# Fitting a minibinder to a titin-like protein

The surface this helical minibinder covers, on a titin-like protein from Neoptera, combines a largely nonpolar loop, a strand arginine and a spread of acidic side chains.

Target sequence: MANISVSAPEIQEVLPKVTPLKDIVVNEGQPAAFRAQVTGKPVPKVSWYREGALIPTSPDFQMSFEGTTASLVLNTTYEEDSGLFTLRAVNSAGQVESTARLTVKSKD

Starting binder: SYRTFRREMRFLRRRVRRARNSGEFPAVARDIFRLMERIISDETMSEQEKWFLLSLLLRLLRSLLARQ

Here is the predicted structure of the unmutated complex.
């Protein structure tokens, strides 16, 4: 039965989904990038954390969310950047997280 | 500013890597704590920026202690 309605649109909420982040190992000075696909309705807001601390926007940590791809790029890595990185995606239906480890090998 | 503190951390990282004797470890630790104090008391950064920088300094301190 085709029941066409043009009244007020129904609110449809979909919990965020993120593809798992992958662990990264690089040598100090090399770039590193975390990327994930993020979907949900409404479109989720994304945030990036290191060891539980929100990563500020800066030239050191370039963040983008284009289409469904959320990216965090470190153009140059230092050993103290090593640690657990978390992507959090949040919308009105809830939140989801994915966490992976960055290991920056020292040049000692 | 945030970038100034990041630059100072890179100098501290080099000192952590090069510390060799009992006099150098306390001096580097002292300077790490002084930078933490400066970050905490900074009036231009957000609380999130401060916590992020402190998390990096905690890693530097852990690295120093592991060498002791």

Binder helix 1 presents arginines to target E28, D60, E80, D81 and D108. Helix 3 lies against target R50, the L54–P56 loop and the acidic helix at E79 and E80.

All structures and binding outcomes here are computed, not measured. Each design is compared with its parent sequence, the best one so far.

## Design 1: W51Q and L60Y

Would swapping the parent sequence for the W51Q, L60Y variant improve our binder? No, the prediction is a setback.

On helix 3, Y60 keeps the leucine's packing against target E80 and adds a hydrogen bond, while position 51 only grazes target A53 either way. Binder R17 loses its salt bridge to target D108, which may outweigh the new bond.

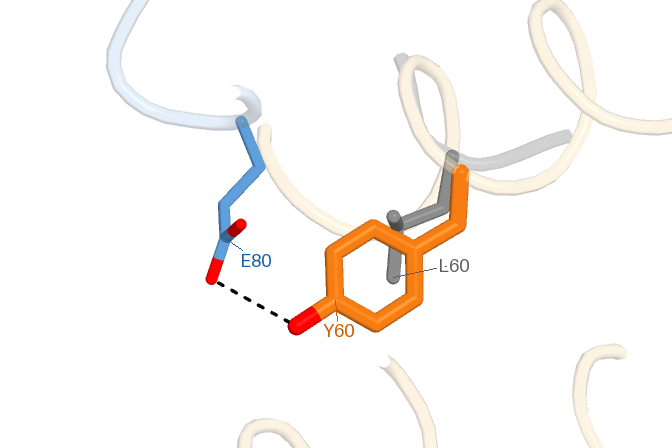
L60Y beside target E80, with the old side chain gray, the new one orange and the target blue. Throughout, dashed lines are the polar contacts of just the one model drawn; the discussion ignores those that don't recur across predictions.

## Design 2: R17Q and F52I

If the binder carried R17Q and F52I, would it bind more strongly? No, predicted binding weakens sharply.

In the parent sequence, R17 on helix 1 pairs with target E28 and D108, and F52 on helix 3 nestles against target R50, I55, P56 and F61. The variant cannot be placed reliably. Losing the charge, the aromatic ring or both could be responsible.

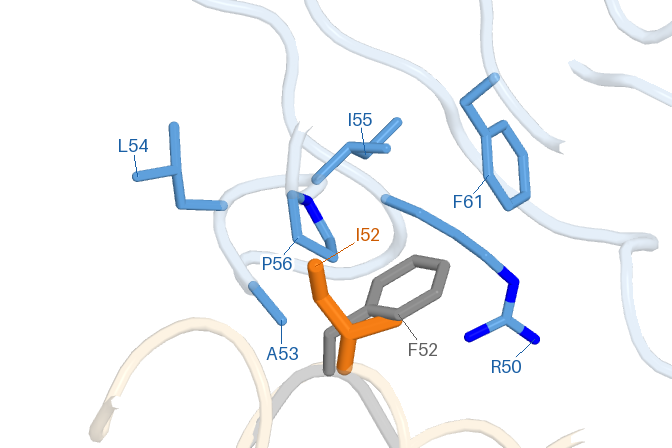
F52I laid onto the parent's pose, among target R50, I55, P56 and F61.

## Design 3: R13S and A29L

Does binding get worse or better with R13S and A29L? Better, by prediction, and this becomes the parent sequence.

On helix 1, R13 forms salt bridges with target E28 and E80; the small S13 instead hydrogen-bonds to target E79 and E80. Binder R17 gains a salt bridge to target E79, and binder R59 bonds to the backbone of target S82, though it also nears the positive target R50. Binder L60 leaves target E80. L29 on helix 2 makes no lasting contact, so serine making room for its neighbors is a plausible cause, but the mutations are not tested separately.

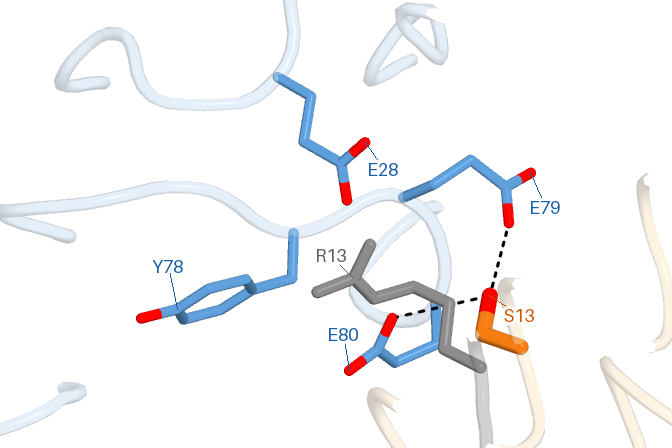
R13S with target E28, Y78, E79 and E80.

## Design 4: F52V and L56P

Are F52V and L56P neutral for binding? No, they are predicted to be highly detrimental.

Both original residues rest against target R50, with F52 also covering the nonpolar loop. No dependable bound arrangement emerges for the variant. Valine probably fills too little of the ring's space, and proline may disrupt helix 3.

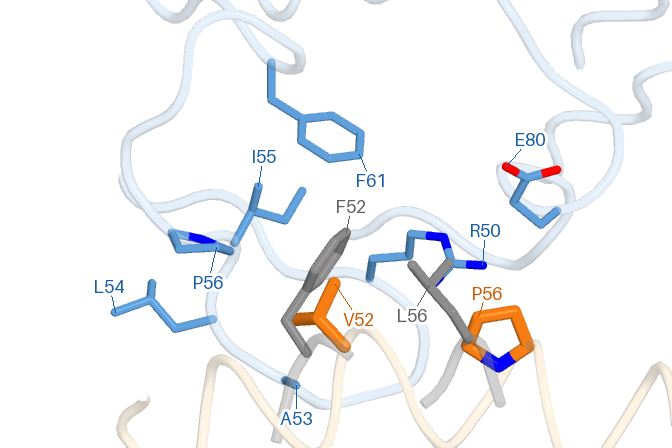
F52V and L56P near target R50, I55, P56, F61 and E80.

## Design 5: Y2S and S55M

Do Y2S and S55M make the binder bind better? No, it is expected to bind worse.

Shrinking Y2 on helix 1 removes its contact with target P56. On helix 3, M55 touches target A53 but gives up serine's hydrogen bond to target R50. Either loss could matter, even though binder R6 gains contact with target F61.

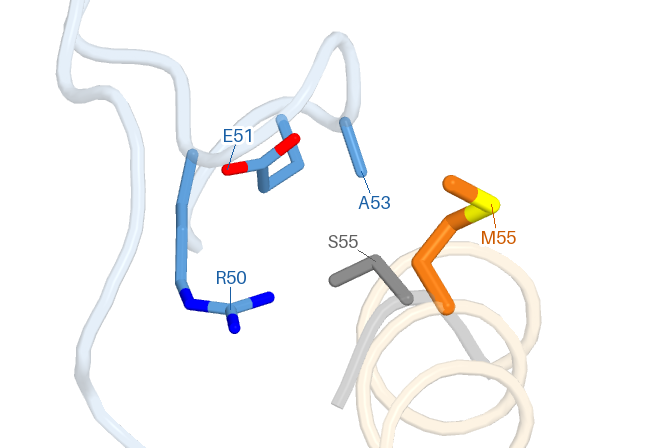
S55M with target R50, E51 and A53.

## Design 6: R6Y, S13K, Q48I and R59K

Would adopting R6Y, S13K, Q48I and R59K improve on the parent sequence? No, it is a large computed setback.

Binder Y6 replaces salt bridges to target D60 and D81 with packing on target D60 and F61 and a hydrogen bond to D81. Binder K13 loses the bond to target E79 and brings positive charge near target R50. Binder K59 abandons target E79 and S82 for the backbone of target E51, while binder I48 stays against target L54. Poorer charge pairing seems likely, though no single mutation can be blamed.

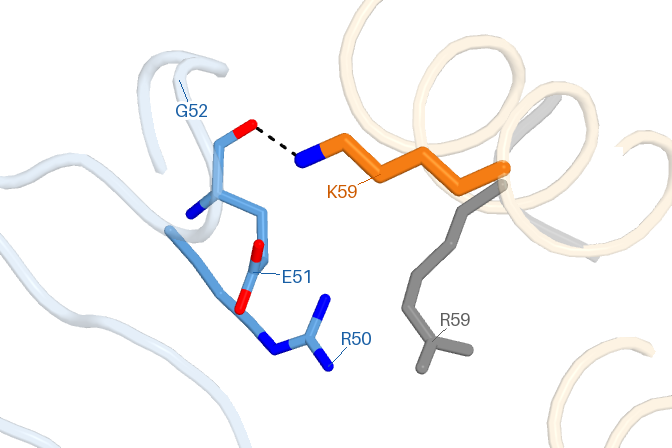
R59K near target R50, E51 and G52, with the old binder laid onto the new pose.

## Design 7: M9S and F52V

If the binder carried M9S and F52V, would its grip tighten? No, it is predicted to loosen greatly.

M9 on helix 1 only brushes target E80, whereas binder F52 is surrounded by target residues. The variant has no trustworthy placement. Losing the ring is the likelier cause, although serine could also weaken helix 1.

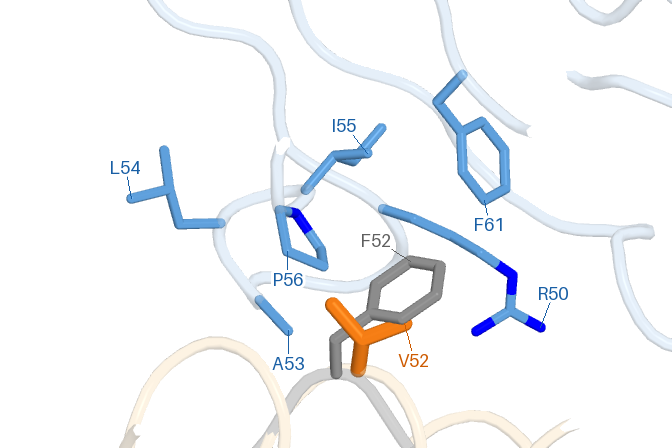
F52V laid onto the parent's pose, among target R50, I55, P56 and F61.

## Design 8: R10H and R17Y

Is binding worse or better with R10H and R17Y? Worse, the prediction suggests.

On helix 1, H10 stays against target Y78 and hydrogen-bonds to target E80, but the salt bridge to target D60 goes. Binder Y17 lies on target S106 and D108 and bonds to the latter's backbone, forfeiting salt bridges to target E28, E79 and D108. These acids appear to prefer positive partners.

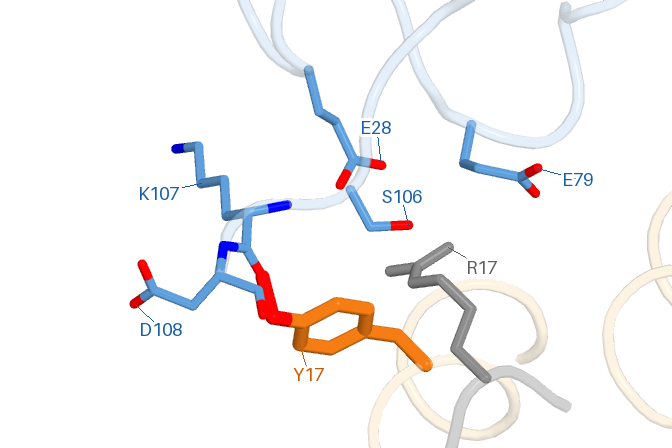
R17Y with target E28, E79, S106 and D108.

## Design 9: R3E and S63K

Is the pair R3E and S63K a neutral change? No, it is modelled as beneficial, and both mutations carry forward.

On helix 3, S63 has no regular partner, but the longer, positive K63 forms a salt bridge with target E79. Binder R59 adds a bond to that residue's backbone. On helix 1, E3 replaces a now unengaged arginine and sits near target D60, a like charge. The gains at target E79 may outweigh that repulsion.

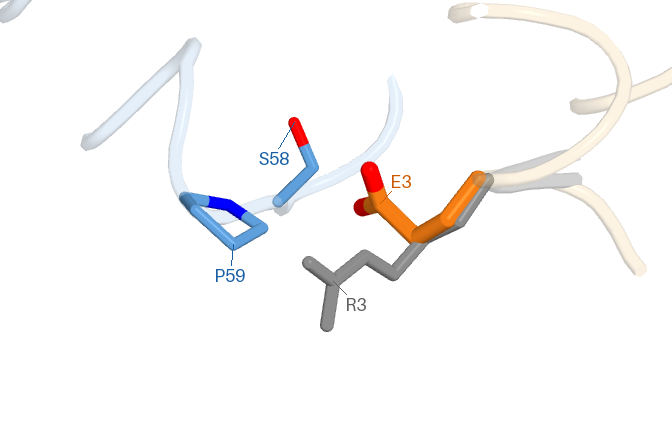
R3E beside target S58 and P59.

## Design 10: W51F and S55Q

Do W51F and S55Q improve binding? No, predicted binding stays about the same, and the parent sequence stands.

Both new helix 3 residues lean on target A53, but the hydrogen bonds from binder S55 to target R50 and binder S13 to target E79 disappear. Added packing may roughly offset them.

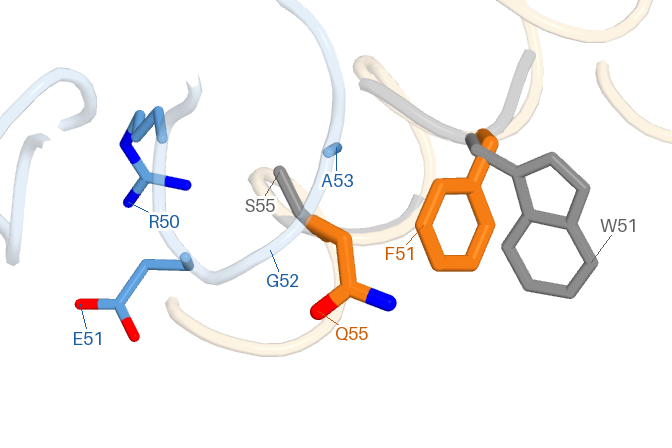
S55Q and W51F with target R50, E51, G52 and A53.

## Design 11: Y2H and F52D

Would switching to Y2H and F52D give a better binder? No, the predicted setback is severe.

Binder Y2 and F52 both touch target P56 in the parent sequence; the variant's position is too uncertain to read contacts from. Aspartate at 52 would put a short, charged group against mostly nonpolar surface, probably a poor match. The histidine's share is unknown.

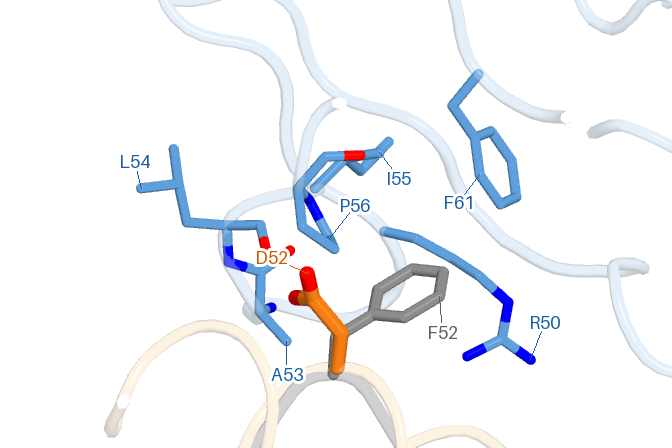
F52D laid onto the parent's pose, among target R50, I55, P56 and F61.

## Design 12: Y2F and E3Q

If the binder carried Y2F and E3Q, would binding strengthen? Yes, it is predicted to, and both join the parent sequence.

Binder F2 keeps a ring on target P56 and also reaches target S58. Binder Q3 replaces the like-charge encounter with target D60 by a hydrogen bond. Both plausibly help, despite lost salt bridges from binder R10 to target D60 and binder R17 to target E28.

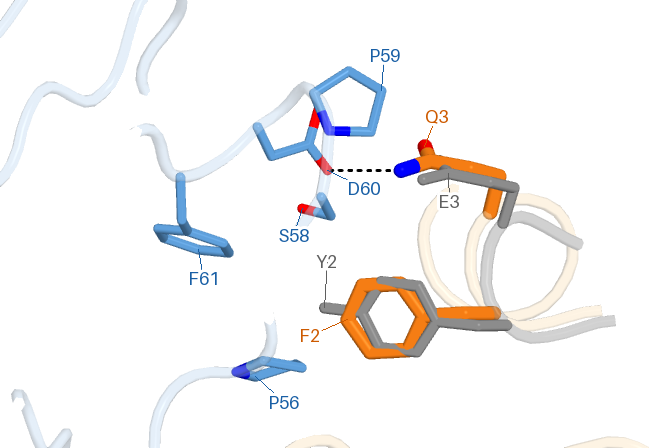
Y2F and E3Q with target P56, S58, D60 and F61.

## Design 13: Q3F and R59T

Which way does binding move with Q3F and R59T? It is expected to get worse.

Binder F3 trades the bond to target D60 for packing on target P59. On helix 3, T59 hydrogen-bonds to target R50 and removes the nearby like charge, but surrenders arginine's salt bridge to target E79 and its bonds to the backbone of target E79 and S82. That network may be worth more than the relief.

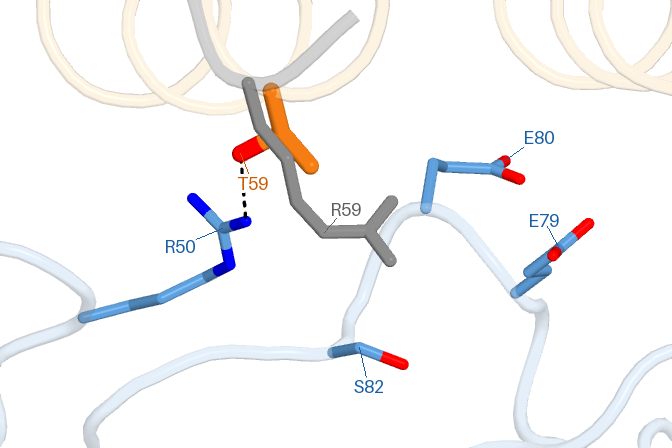
R59T with target R50, E79, E80 and S82.

## Design 14: M9L, P26E, Q48D and L58R

Are M9L, P26E, Q48D and L58R neutral together? No, they are computed to be beneficial, and all are kept.

Binder L9 still skims target E80, and binder D48 rests on target L54 as glutamine does. Positions 26 on helix 2 and 58 on helix 3 have no consistent target partner before or after. The contacts do not explain this gain.

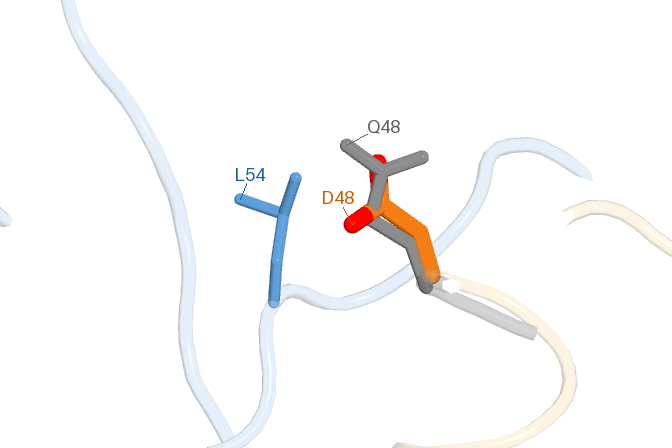
Q48D beside target L54.

## Design 15: S13R and E49D

Do S13R and E49D make binding better? No, it is predicted to be much worse.

Binder R13 recovers its salt bridges to target E28 and E80, but binder R17 loses hold of target E79 and S106. This mirrors design 3 and suggests that the arginines compete. On helix 3, the shorter D49 scarcely reaches target P56, which may add to the cost.

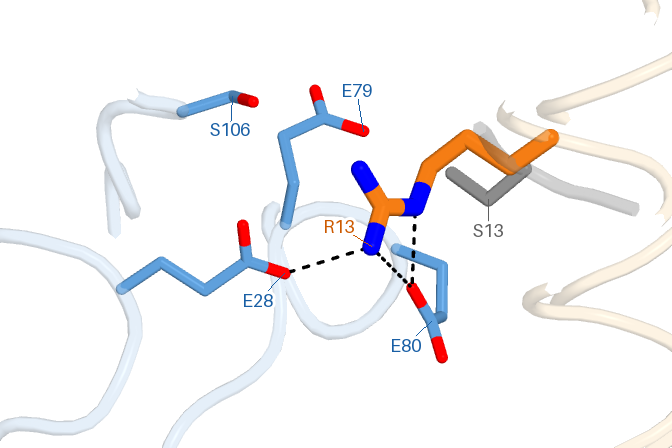
S13R with target E28, E79, E80 and S106.

## Design 16: R6Y and E49H

Would taking up R6Y and E49H improve the parent sequence? No, it is a major setback in the prediction.

Binder H49 maintains contact with target P56. Binder Y6 touches target D60 and F61 and hydrogen-bonds to target D81, but cannot reproduce arginine's salt bridges. Binder S13 and R17 also lose their bonds to target E79. As in design 6, the missing charge at position 6 is a reasonable suspect.

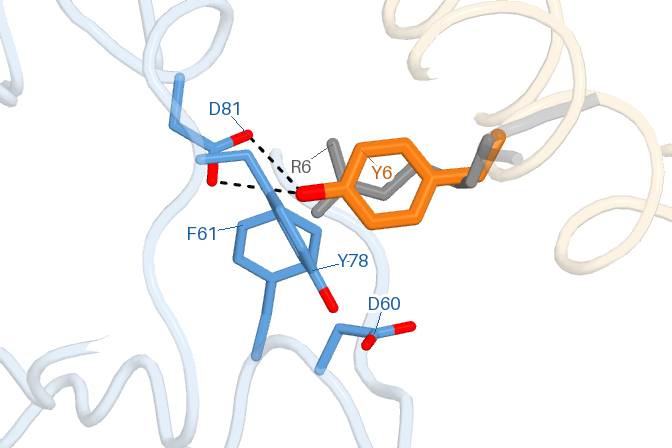
R6Y with target D60, F61, Y78 and D81.

## Design 17: F52L and K63F

If the binder carried F52L and K63F, would it bind more tightly? No, computed binding falls steeply.

Binder L52 preserves most of the ring's contacts but misses target A53, and binder F63 loses the salt bridge to target E79. Binder F2 also slips off target P56. Looser packing and lost charge pairing may both contribute.

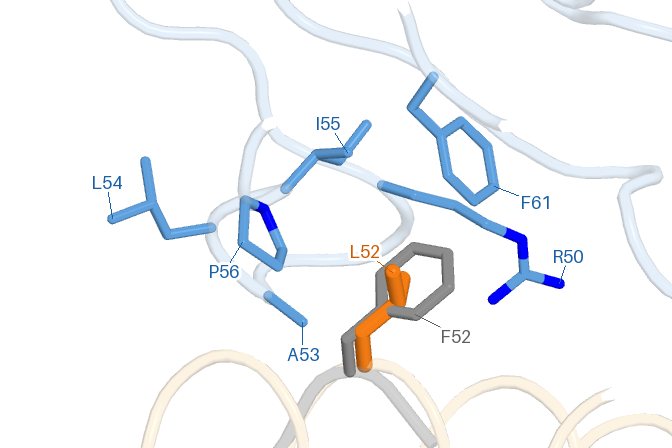
F52L among target R50, A53, I55, P56 and F61.

## What this target wants from a binder

Design 14 is the best overall, with a confidently modelled interface and far better predicted binding than the start. It carries Y2F, R3Q, M9L, R13S, P26E, A29L, Q48D, L58R and S63K.

Final binder: SFQTFRRELRFLSRRVRRARNSGEFEAVLRDIFRLMERIISDETMSEDEKWFLLSLLRRLLRKLLARQ

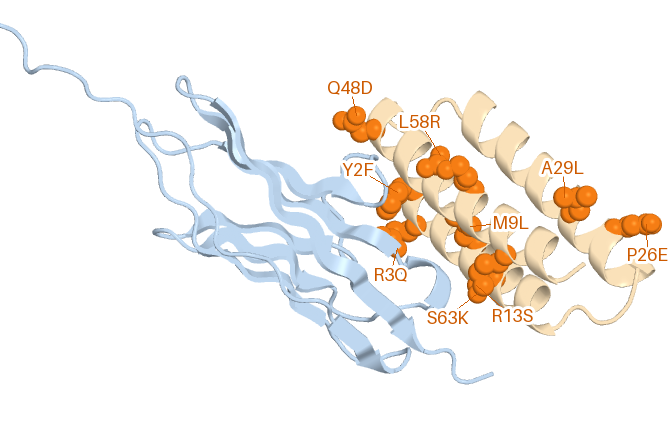
The final complex, with the target pale blue, the binder pale orange and side chains that differ from the start as orange spheres.

The predictions favor aromatic rings on the target's nonpolar patch: binder F52 against target R50, A53, I55, P56 and F61, and binder F2 against target P56 and S58. Alongside them, binder D48, E49 and L56 supply packing, and binder S55 hydrogen-bonds to target R50.

They also favor long, positive side chains facing the acids: binder R6 at target D60 and D81, and binder R17, R59 and K63 around target E79, with R17 also reaching target D108. Binder R10 covers target Y78 and E80. Binder position 13 is the exception, faring best as a small, polar serine.

Designs fare worse in prediction when they replace F52, put arginine or lysine at 13, or strip the charge from 6, 17, 59 or 63. Proline within helix 3 is also a likely hazard. Because the mutations always come in groups, each of these preferences remains an inference.